The target is a bacterial DUF4375 domain-containing protein, and the sequence used here may be just one domain of it.

Target sequence: MQLIEIEPYFWELYEDSENIYLNVCINMSAVSWAKTICLDKQTIQQYQTQGKGFIDDLAKRIESSQFRKDYERFYSFPDASAEQKEGMLLAFNEYRAKQNLSHLT

The site combines strands and loops that expose aromatic and aliphatic side chains with a helix that mixes hydrophobic and charged ones. The binder is a helical minibinder of 80 residues.

Starting binder sequence: SADQEVVALLLYAQLLGEFPEKRKENIQIIVDEFRLFSKEQQAMFRYLVKEFIPFFKKNGVPSQNVIEFLEELLKVLLKQ

Backbone model:
Amino acid sequence: MQLIEIEPYFWELYEDSENIYLNVCINMSAVSWAKTICLDKQTIQQYQTQGKGFIDDLAKRIESSQFRKDYERFYSFPDASAEQKEGMLLAFNEYRAKQNLSHLT
Amino acid sequence: SADQEVVALLLYAQLLGEFPEKRKENIQIIVDEFRLFSKEQQAMFRYLVKEFIPFFKKNGVPSQNVIEFLEELLKVLLKQ
């Protein structure tokens, strides 16, 4: 599992040998939580073609769908499993460790 | 920003909170970073954890493991 892209405070994109995963921060007034999903093949192809900007737009649409409570009308991305989330945590910890070393320089 | 740092730690706590077998260790990781916050940031972090718990319970998000983690975390934060 590797962290391949990040928009700080909004989303992270992770990759393993089988899948690409998106973790989106959902902000609802005073409350925030993560929605962690496995992207489908079509969405992966759009990311590969359009890059970071596509994920930024997708994350905004997913966040809006939580406000409207209509995510399931537009998206069928399954939630990441506990094992997949464990891999993401390890990758995010490596990212955080690198950020701390960069701060010390 | 200072507000972004508080939210970032809350999101990181949710990642750590998915793993109950390391709960005590992971709570300490969050507490250590919390102690580096300003008094205003610490007050905001406590407030948000306290507000998140009833909302998460009502809506079943992100998971029961995270809800339990935040409940235990809040007890520790109130003793700080």
């Amino acid at each position: 599992m590797q962290l391949i892209e990040i928009e700080p405070y909004f989303w992270e994109l992770y990759e393993d040998s089988e899948n690409i995963y998106l973790n989106v921060c959902i902000n609802m007034s005073a409350v925030s939580w993560a929605k962690t999903i496995c992207l489908d093949k079509q969405t992966i192809q759009q990311y590969q073609t359009q890059g970071k900007g596509f994920i930024d737009d997708l994350a905004k649409r997913i966040e809006s769908s939580q406000f409207r409570k209509d995510y399931e009308r537009f998206y069928s991305f399954p939630d990441a499993s506990a094992e997949q989330k464990e891999g993401m945590l390890l990758a995010f910890n490596e990212y955080r460790a690198k950020q701390n070393l960069s701060h010390l320089t | 920003s200072a507000d972004q740092e508080v939210v970032a730690l809350l999101l990181y706590a949710q990642l750590l909170g998915e793993f109950p077998e390391k709960r005590k260790e992971n709570i300490q990781i969050i507490v250590d970073e919390f102690r580096l916050f300003s008094k205003e940031q610490q007050a905001m972090f406590r407030y948000l954890v306290k507000e998140f718990i009833p909302f998460f319970k009502k809506n079943g998000v992100p998971s029961q493991n995270v809800i339990e983690f935040l409940e235990e975390l809040l007890k520790v934060l109130l003793k700080q």

All the effects described here are computed, by assessing the interface in predicted structures, and none is measured. Each step mutates the parent sequence, meaning the best binder so far, and only an improvement replaces that parent.

The p.Leu16Trp variant should bind the target less tightly than the parent sequence. In binder helix 1, Leu16 rests against target Leu89, whereas the tryptophan variant cannot be placed reliably. The indole may be too bulky for this spot.

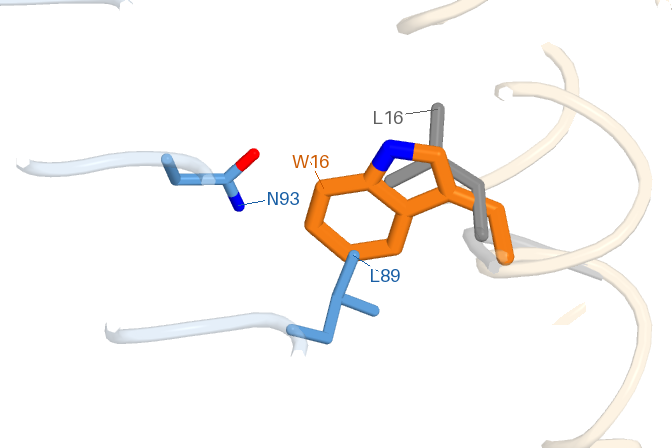
Binder mutation p.Leu16Trp is shown with the old side chain in gray, the new one in orange, and target Leu89 and Asn93 in blue. The close-ups each come from a single predicted structure, whose polar contacts are dashed; some don't hold up in repeat predictions, and the text doesn't count them.

The p.Phe56Leu variant is built from the same parent and is predicted to be the weaker binder. Phe56, in binder helix 3, lies against target Val31 and Trp33. Leucine yields no dependable pose, so hydrophobic character alone seems insufficient to replace the ring in this parent.

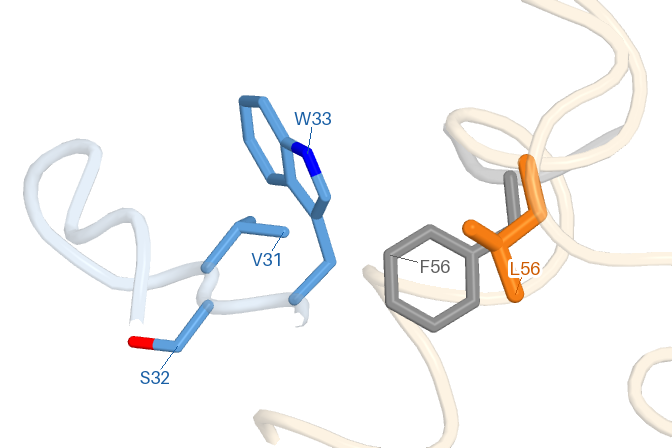
Binder mutation p.Phe56Leu appears with target Val31, Ser32 and Trp33.

The p.Glu33His variant, set against the parent sequence, is a weaker binder in the model. Glu33 in binder helix 2 forms a salt bridge with target Arg96. With histidine the binding geometry becomes uncertain, plausibly because the arginine loses its negative partner.

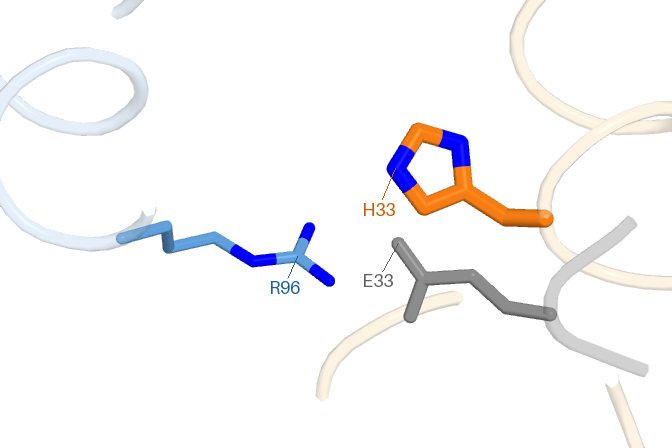
Binder mutation p.Glu33His is drawn with target Arg96.

The mutation p.Phe55Asn is worth a look, because it is predicted to impair binding. From binder helix 3, Phe55 contacts target Met28, Val31 and Trp33. The asparagine variant has no convincing placement, and a small polar amide is probably a poor cover for this hydrophobic patch.

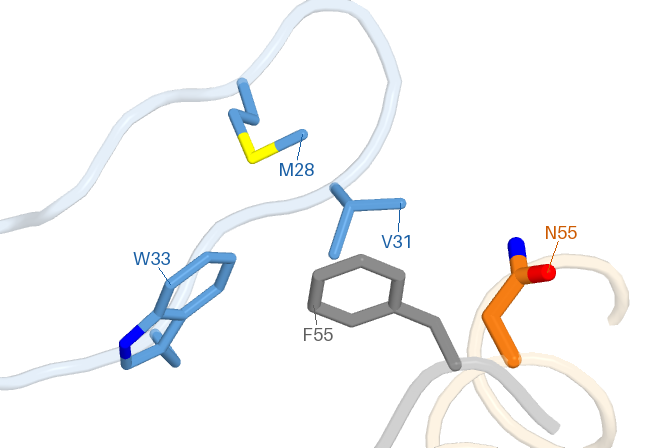
Binder mutation p.Phe55Asn is shown with target Met28, Val31 and Trp33.

The p.Pro62Val variant should bind far more tightly than the parent sequence. In a binder loop, Pro62 grazes target Ala34, and valine only brushes target Trp33. Meanwhile, binder Gln14 loses its hydrogen bond to the target's Ala34 backbone, and binder Leu15 loses contact with target Phe92. These contacts do not explain the gain, though removing proline may relax the loop. Val62 is carried forward.

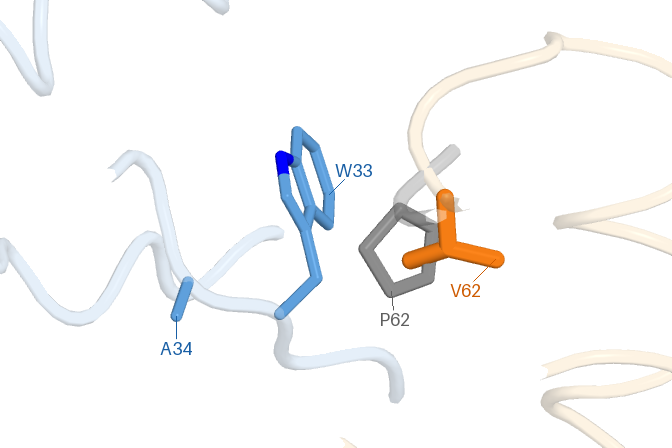
Binder mutation p.Pro62Val appears with target Trp33 and Ala34.

The variant with p.Glu5Gln and p.Ala8Leu is built from this new parent and is predicted to be much the weaker binder. In binder helix 1, Ala8 sits against target Tyr9, which Glu5 scarcely reaches. The double mutant has no reliable pose. Leucine may crowd the tyrosine, but its effect cannot be separated from the lost charge.

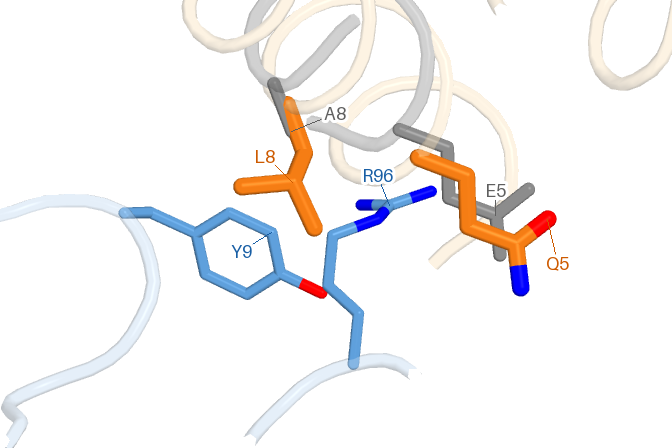
Binder mutations p.Glu5Gln and p.Ala8Leu are drawn with target Tyr9 and Arg96.

The p.Val61Phe variant, set against the parent sequence, is modelled as a roughly equivalent binder. Either side chain leans on target Trp33 from the binder loop. The larger ring apparently adds little, and valine stays.

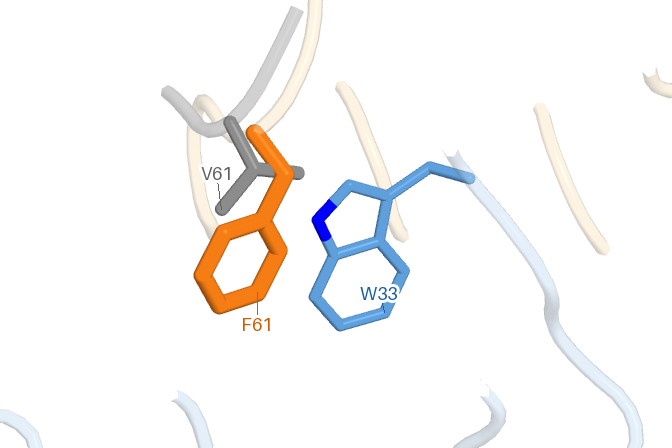
Binder mutation p.Val61Phe is shown with target Trp33.

The mutation p.Glu18Tyr deserves a look, because it greatly impairs predicted binding. Glu18 in binder helix 1 lies along target Lys85 and forms a salt bridge with it. Tyrosine keeps the packing and makes a hydrogen bond instead, which suggests that a neutral partner cannot stand in for the charge pair.

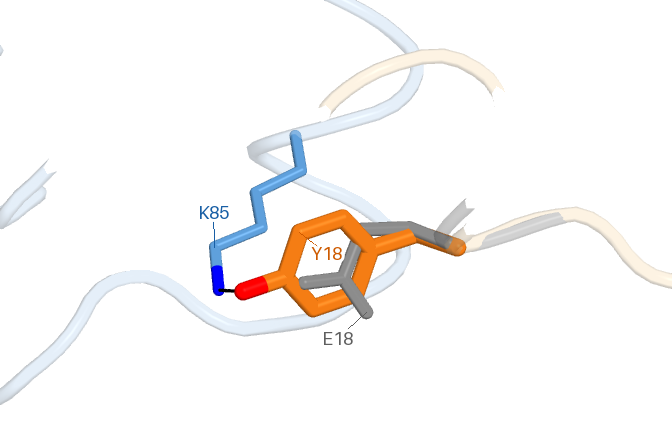
Binder mutation p.Glu18Tyr appears with target Lys85.

The variant with p.Gln4Met and p.Phe55Val should bind far less tightly than the parent sequence. In binder helix 1, methionine meets target Tyr9 as glutamine does. Binder Val55 retains target Val31 but gives up Met28 and Trp33, while binder Phe52 picks up target Ala30. Reduced coverage of the patch is a plausible cause, although this step isolates neither mutation.

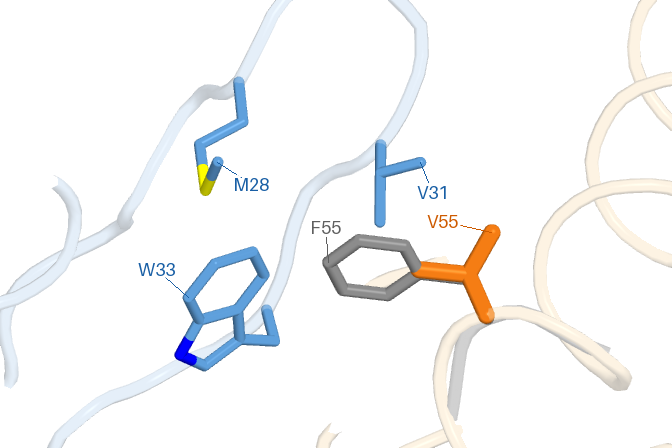
Binder mutation p.Phe55Val is drawn with target Met28, Val31 and Trp33.

The p.Phe19Trp variant, built from the parent sequence, is expected to be by far the weaker binder. From the loop after binder helix 1, both rings contact target Lys85, Glu86 and Leu89. The unchanged partners leave the loss unexplained, though the larger ring may fit less comfortably.

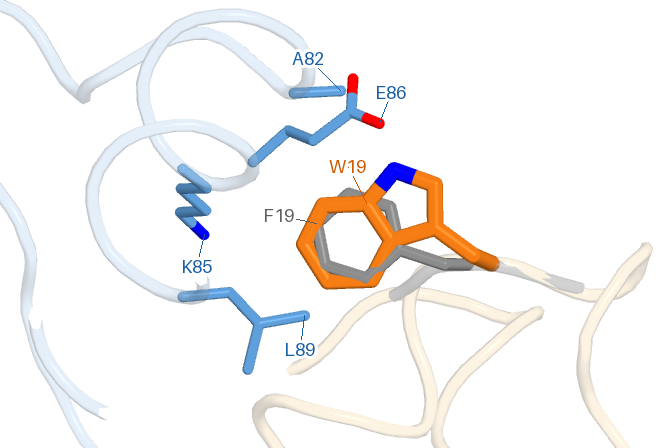
Binder mutation p.Phe19Trp is shown with target Ala82, Lys85, Glu86 and Leu89.

The p.Leu48Asn variant, set against the parent sequence, is a stronger binder in the model. Both residues make only glancing contact with target Ala30 from binder helix 3, so no new interaction accounts for the gain. A polar side chain may suit this rim position better. Asn48 joins Val62 in the parent.

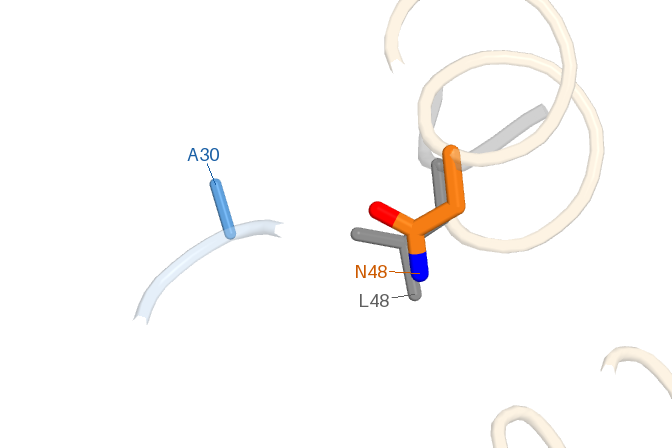
Binder mutation p.Leu48Asn appears with target Ala30.

The mutation p.Phe55Tyr is worth a look, because it hardly moves predicted binding. Tyrosine keeps target Val31 and Trp33 while losing Met28. Taken with the asparagine result, this suggests that an aromatic ring here matters more than the methionine contact. The parent keeps phenylalanine.

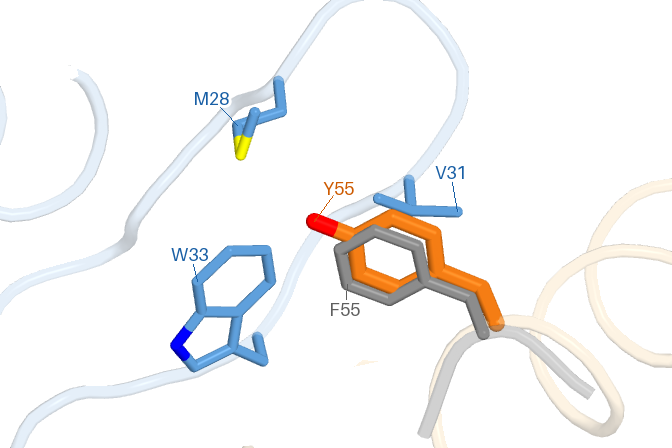
Binder mutation p.Phe55Tyr is drawn with target Met28, Val31 and Trp33.

The variant with p.Gln4Val and p.Val61Ile should bind much less tightly than the parent sequence. Binder position 4 still touches target Tyr9, and position 61 still touches target Trp33, so the contacts offer no explanation. Beta-branched valine is generally unfavorable in helices, but either mutation could be responsible.

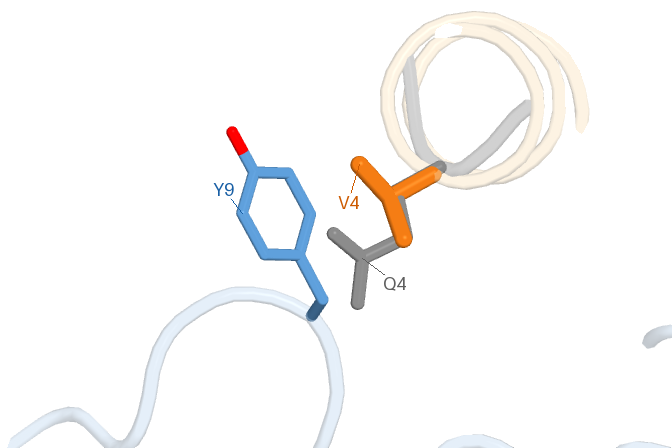
Binder mutation p.Gln4Val is shown with target Tyr9.

The p.Gln14Arg variant is built from the same parent and is computed to be a far weaker binder. Gln14, in binder helix 1, hydrogen-bonds to the backbone of target Ser32 and rests on target Trp33. Arginine leaves the pose unresolved, perhaps because a long, charged side chain cannot reproduce the amide's fit against the strand.

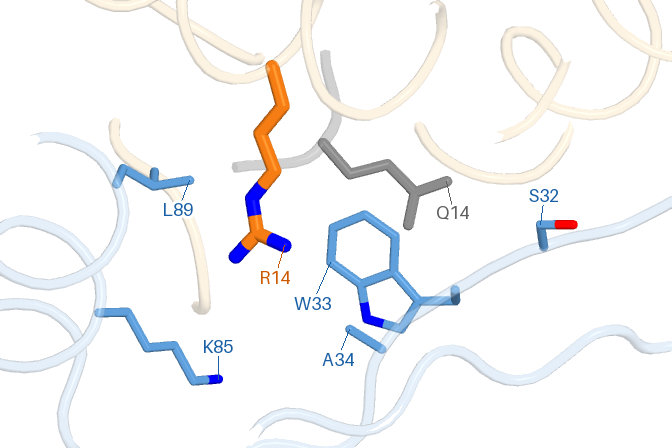
Binder mutation p.Gln14Arg appears with target Ser32, Trp33, Ala34, Lys85 and Leu89.

The p.Val62Met variant, set against the parent sequence, is predicted to be a weaker binder. Like valine, methionine only skims target Trp33. Since valine outperforms both proline and methionine, the preference may reflect loop shape, and removing proline is probably not the whole explanation.

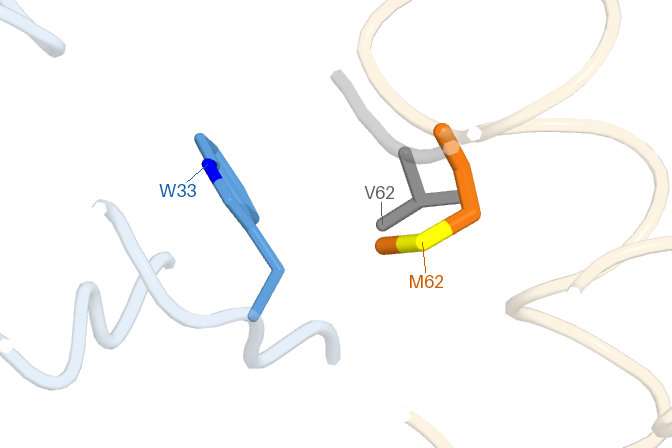
Binder mutation p.Val62Met is drawn with target Trp33.

The pair p.Leu15Arg and p.Phe56Asp merits a look, because it improves predicted binding. In the parent's helix 1, Leu15 contacts target Leu89. Arginine instead forms a salt bridge with target Glu12, hydrogen-bonds to target Tyr14 and lies against target Phe92. Binder Asp56 gives up target Val31 and Trp33 and finds no lasting partner, while binder Phe52 gains contact with that tryptophan. The new interactions may outweigh the lost ring, but neither mutation is tested alone. Both are carried forward.

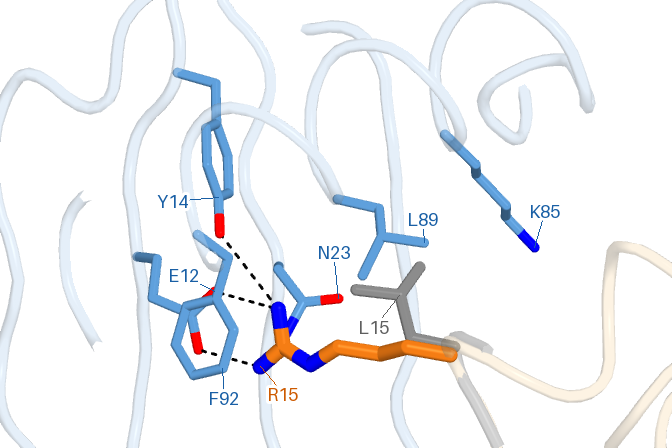
Binder mutation p.Leu15Arg is shown with target residues including Glu12, Tyr14, Leu89 and Phe92.

The variant with p.Leu10Lys and p.Gln14Phe should bind less tightly than this updated parent. In binder helix 1, Leu10 hardly reaches target Ser32, whereas lysine hydrogen-bonds to its backbone. Binder Phe14 keeps target Trp33 but lacks glutamine's bond to that same serine, and binder Leu11 also loses contact with the serine. The lysine's new bond apparently fails to compensate, though the two mutations cannot be judged separately.

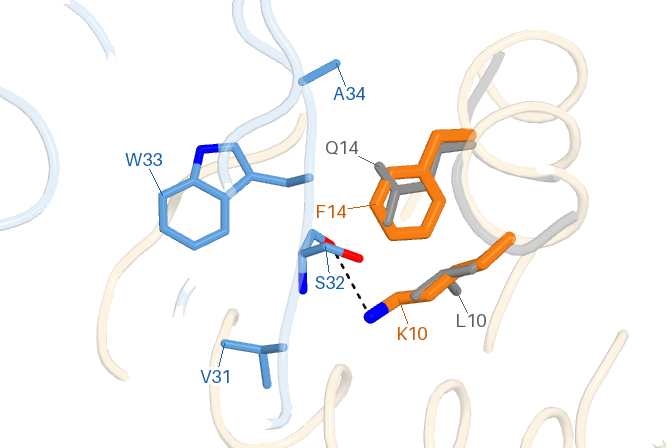
Binder mutations p.Leu10Lys and p.Gln14Phe appear with target Val31, Ser32, Trp33 and Ala34.

The best design overall carries p.Leu15Arg, p.Leu48Asn, p.Phe56Asp and p.Pro62Val. It is predicted to bind far better than the starting sequence, and its interface is modelled with confidence.

Final binder sequence: SADQEVVALLLYAQRLGEFPEKRKENIQIIVDEFRLFSKEQQAMFRYNVKEFIPFDKKNGVVSQNVIEFLEELLKVLLKQ

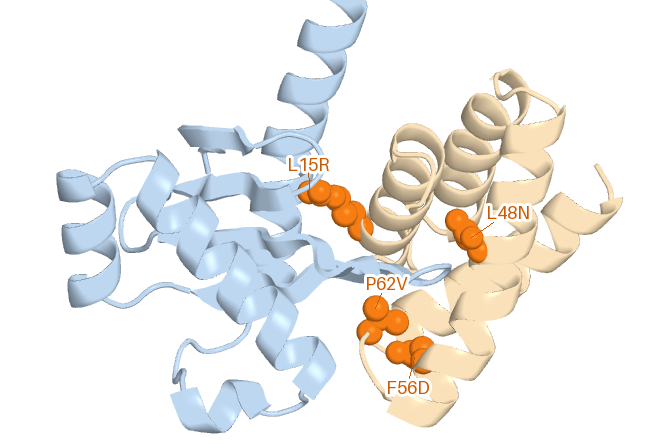
The final complex is shown with the target in pale blue, the binder in pale orange, and side chains that differ from the start as orange spheres.

On the target's strands, the predictions favor hydrophobic cover around Val31 and Trp33, supplied by binder Leu11, Phe52, phenylalanine or tyrosine at 55, and valine or phenylalanine at 61. Beside these, binder Gln14 provides an amide that bonds to the target backbone. Binder Gln4 and the small Ala8 meet target Tyr9, although neither is varied alone.

Along the target's helix, the predictions favor binder Leu16 and Phe19 against target Leu89, with the untested binder Tyr12 contacting target Phe92, Asn93 and Arg96. They also favor complementary charges: binder Glu18 for target Lys85, binder Glu33 for target Arg96, and binder Arg15, introduced together with Asp56, for target Glu12. At the binder's rim, Asn48 and Val62 are preferred despite making little contact.

The changes to avoid, by these predictions, are tryptophan at binder position 16 or 19, a small polar residue at 55, replacement of the amide at 14, and loss of the negative charge at 18 or 33.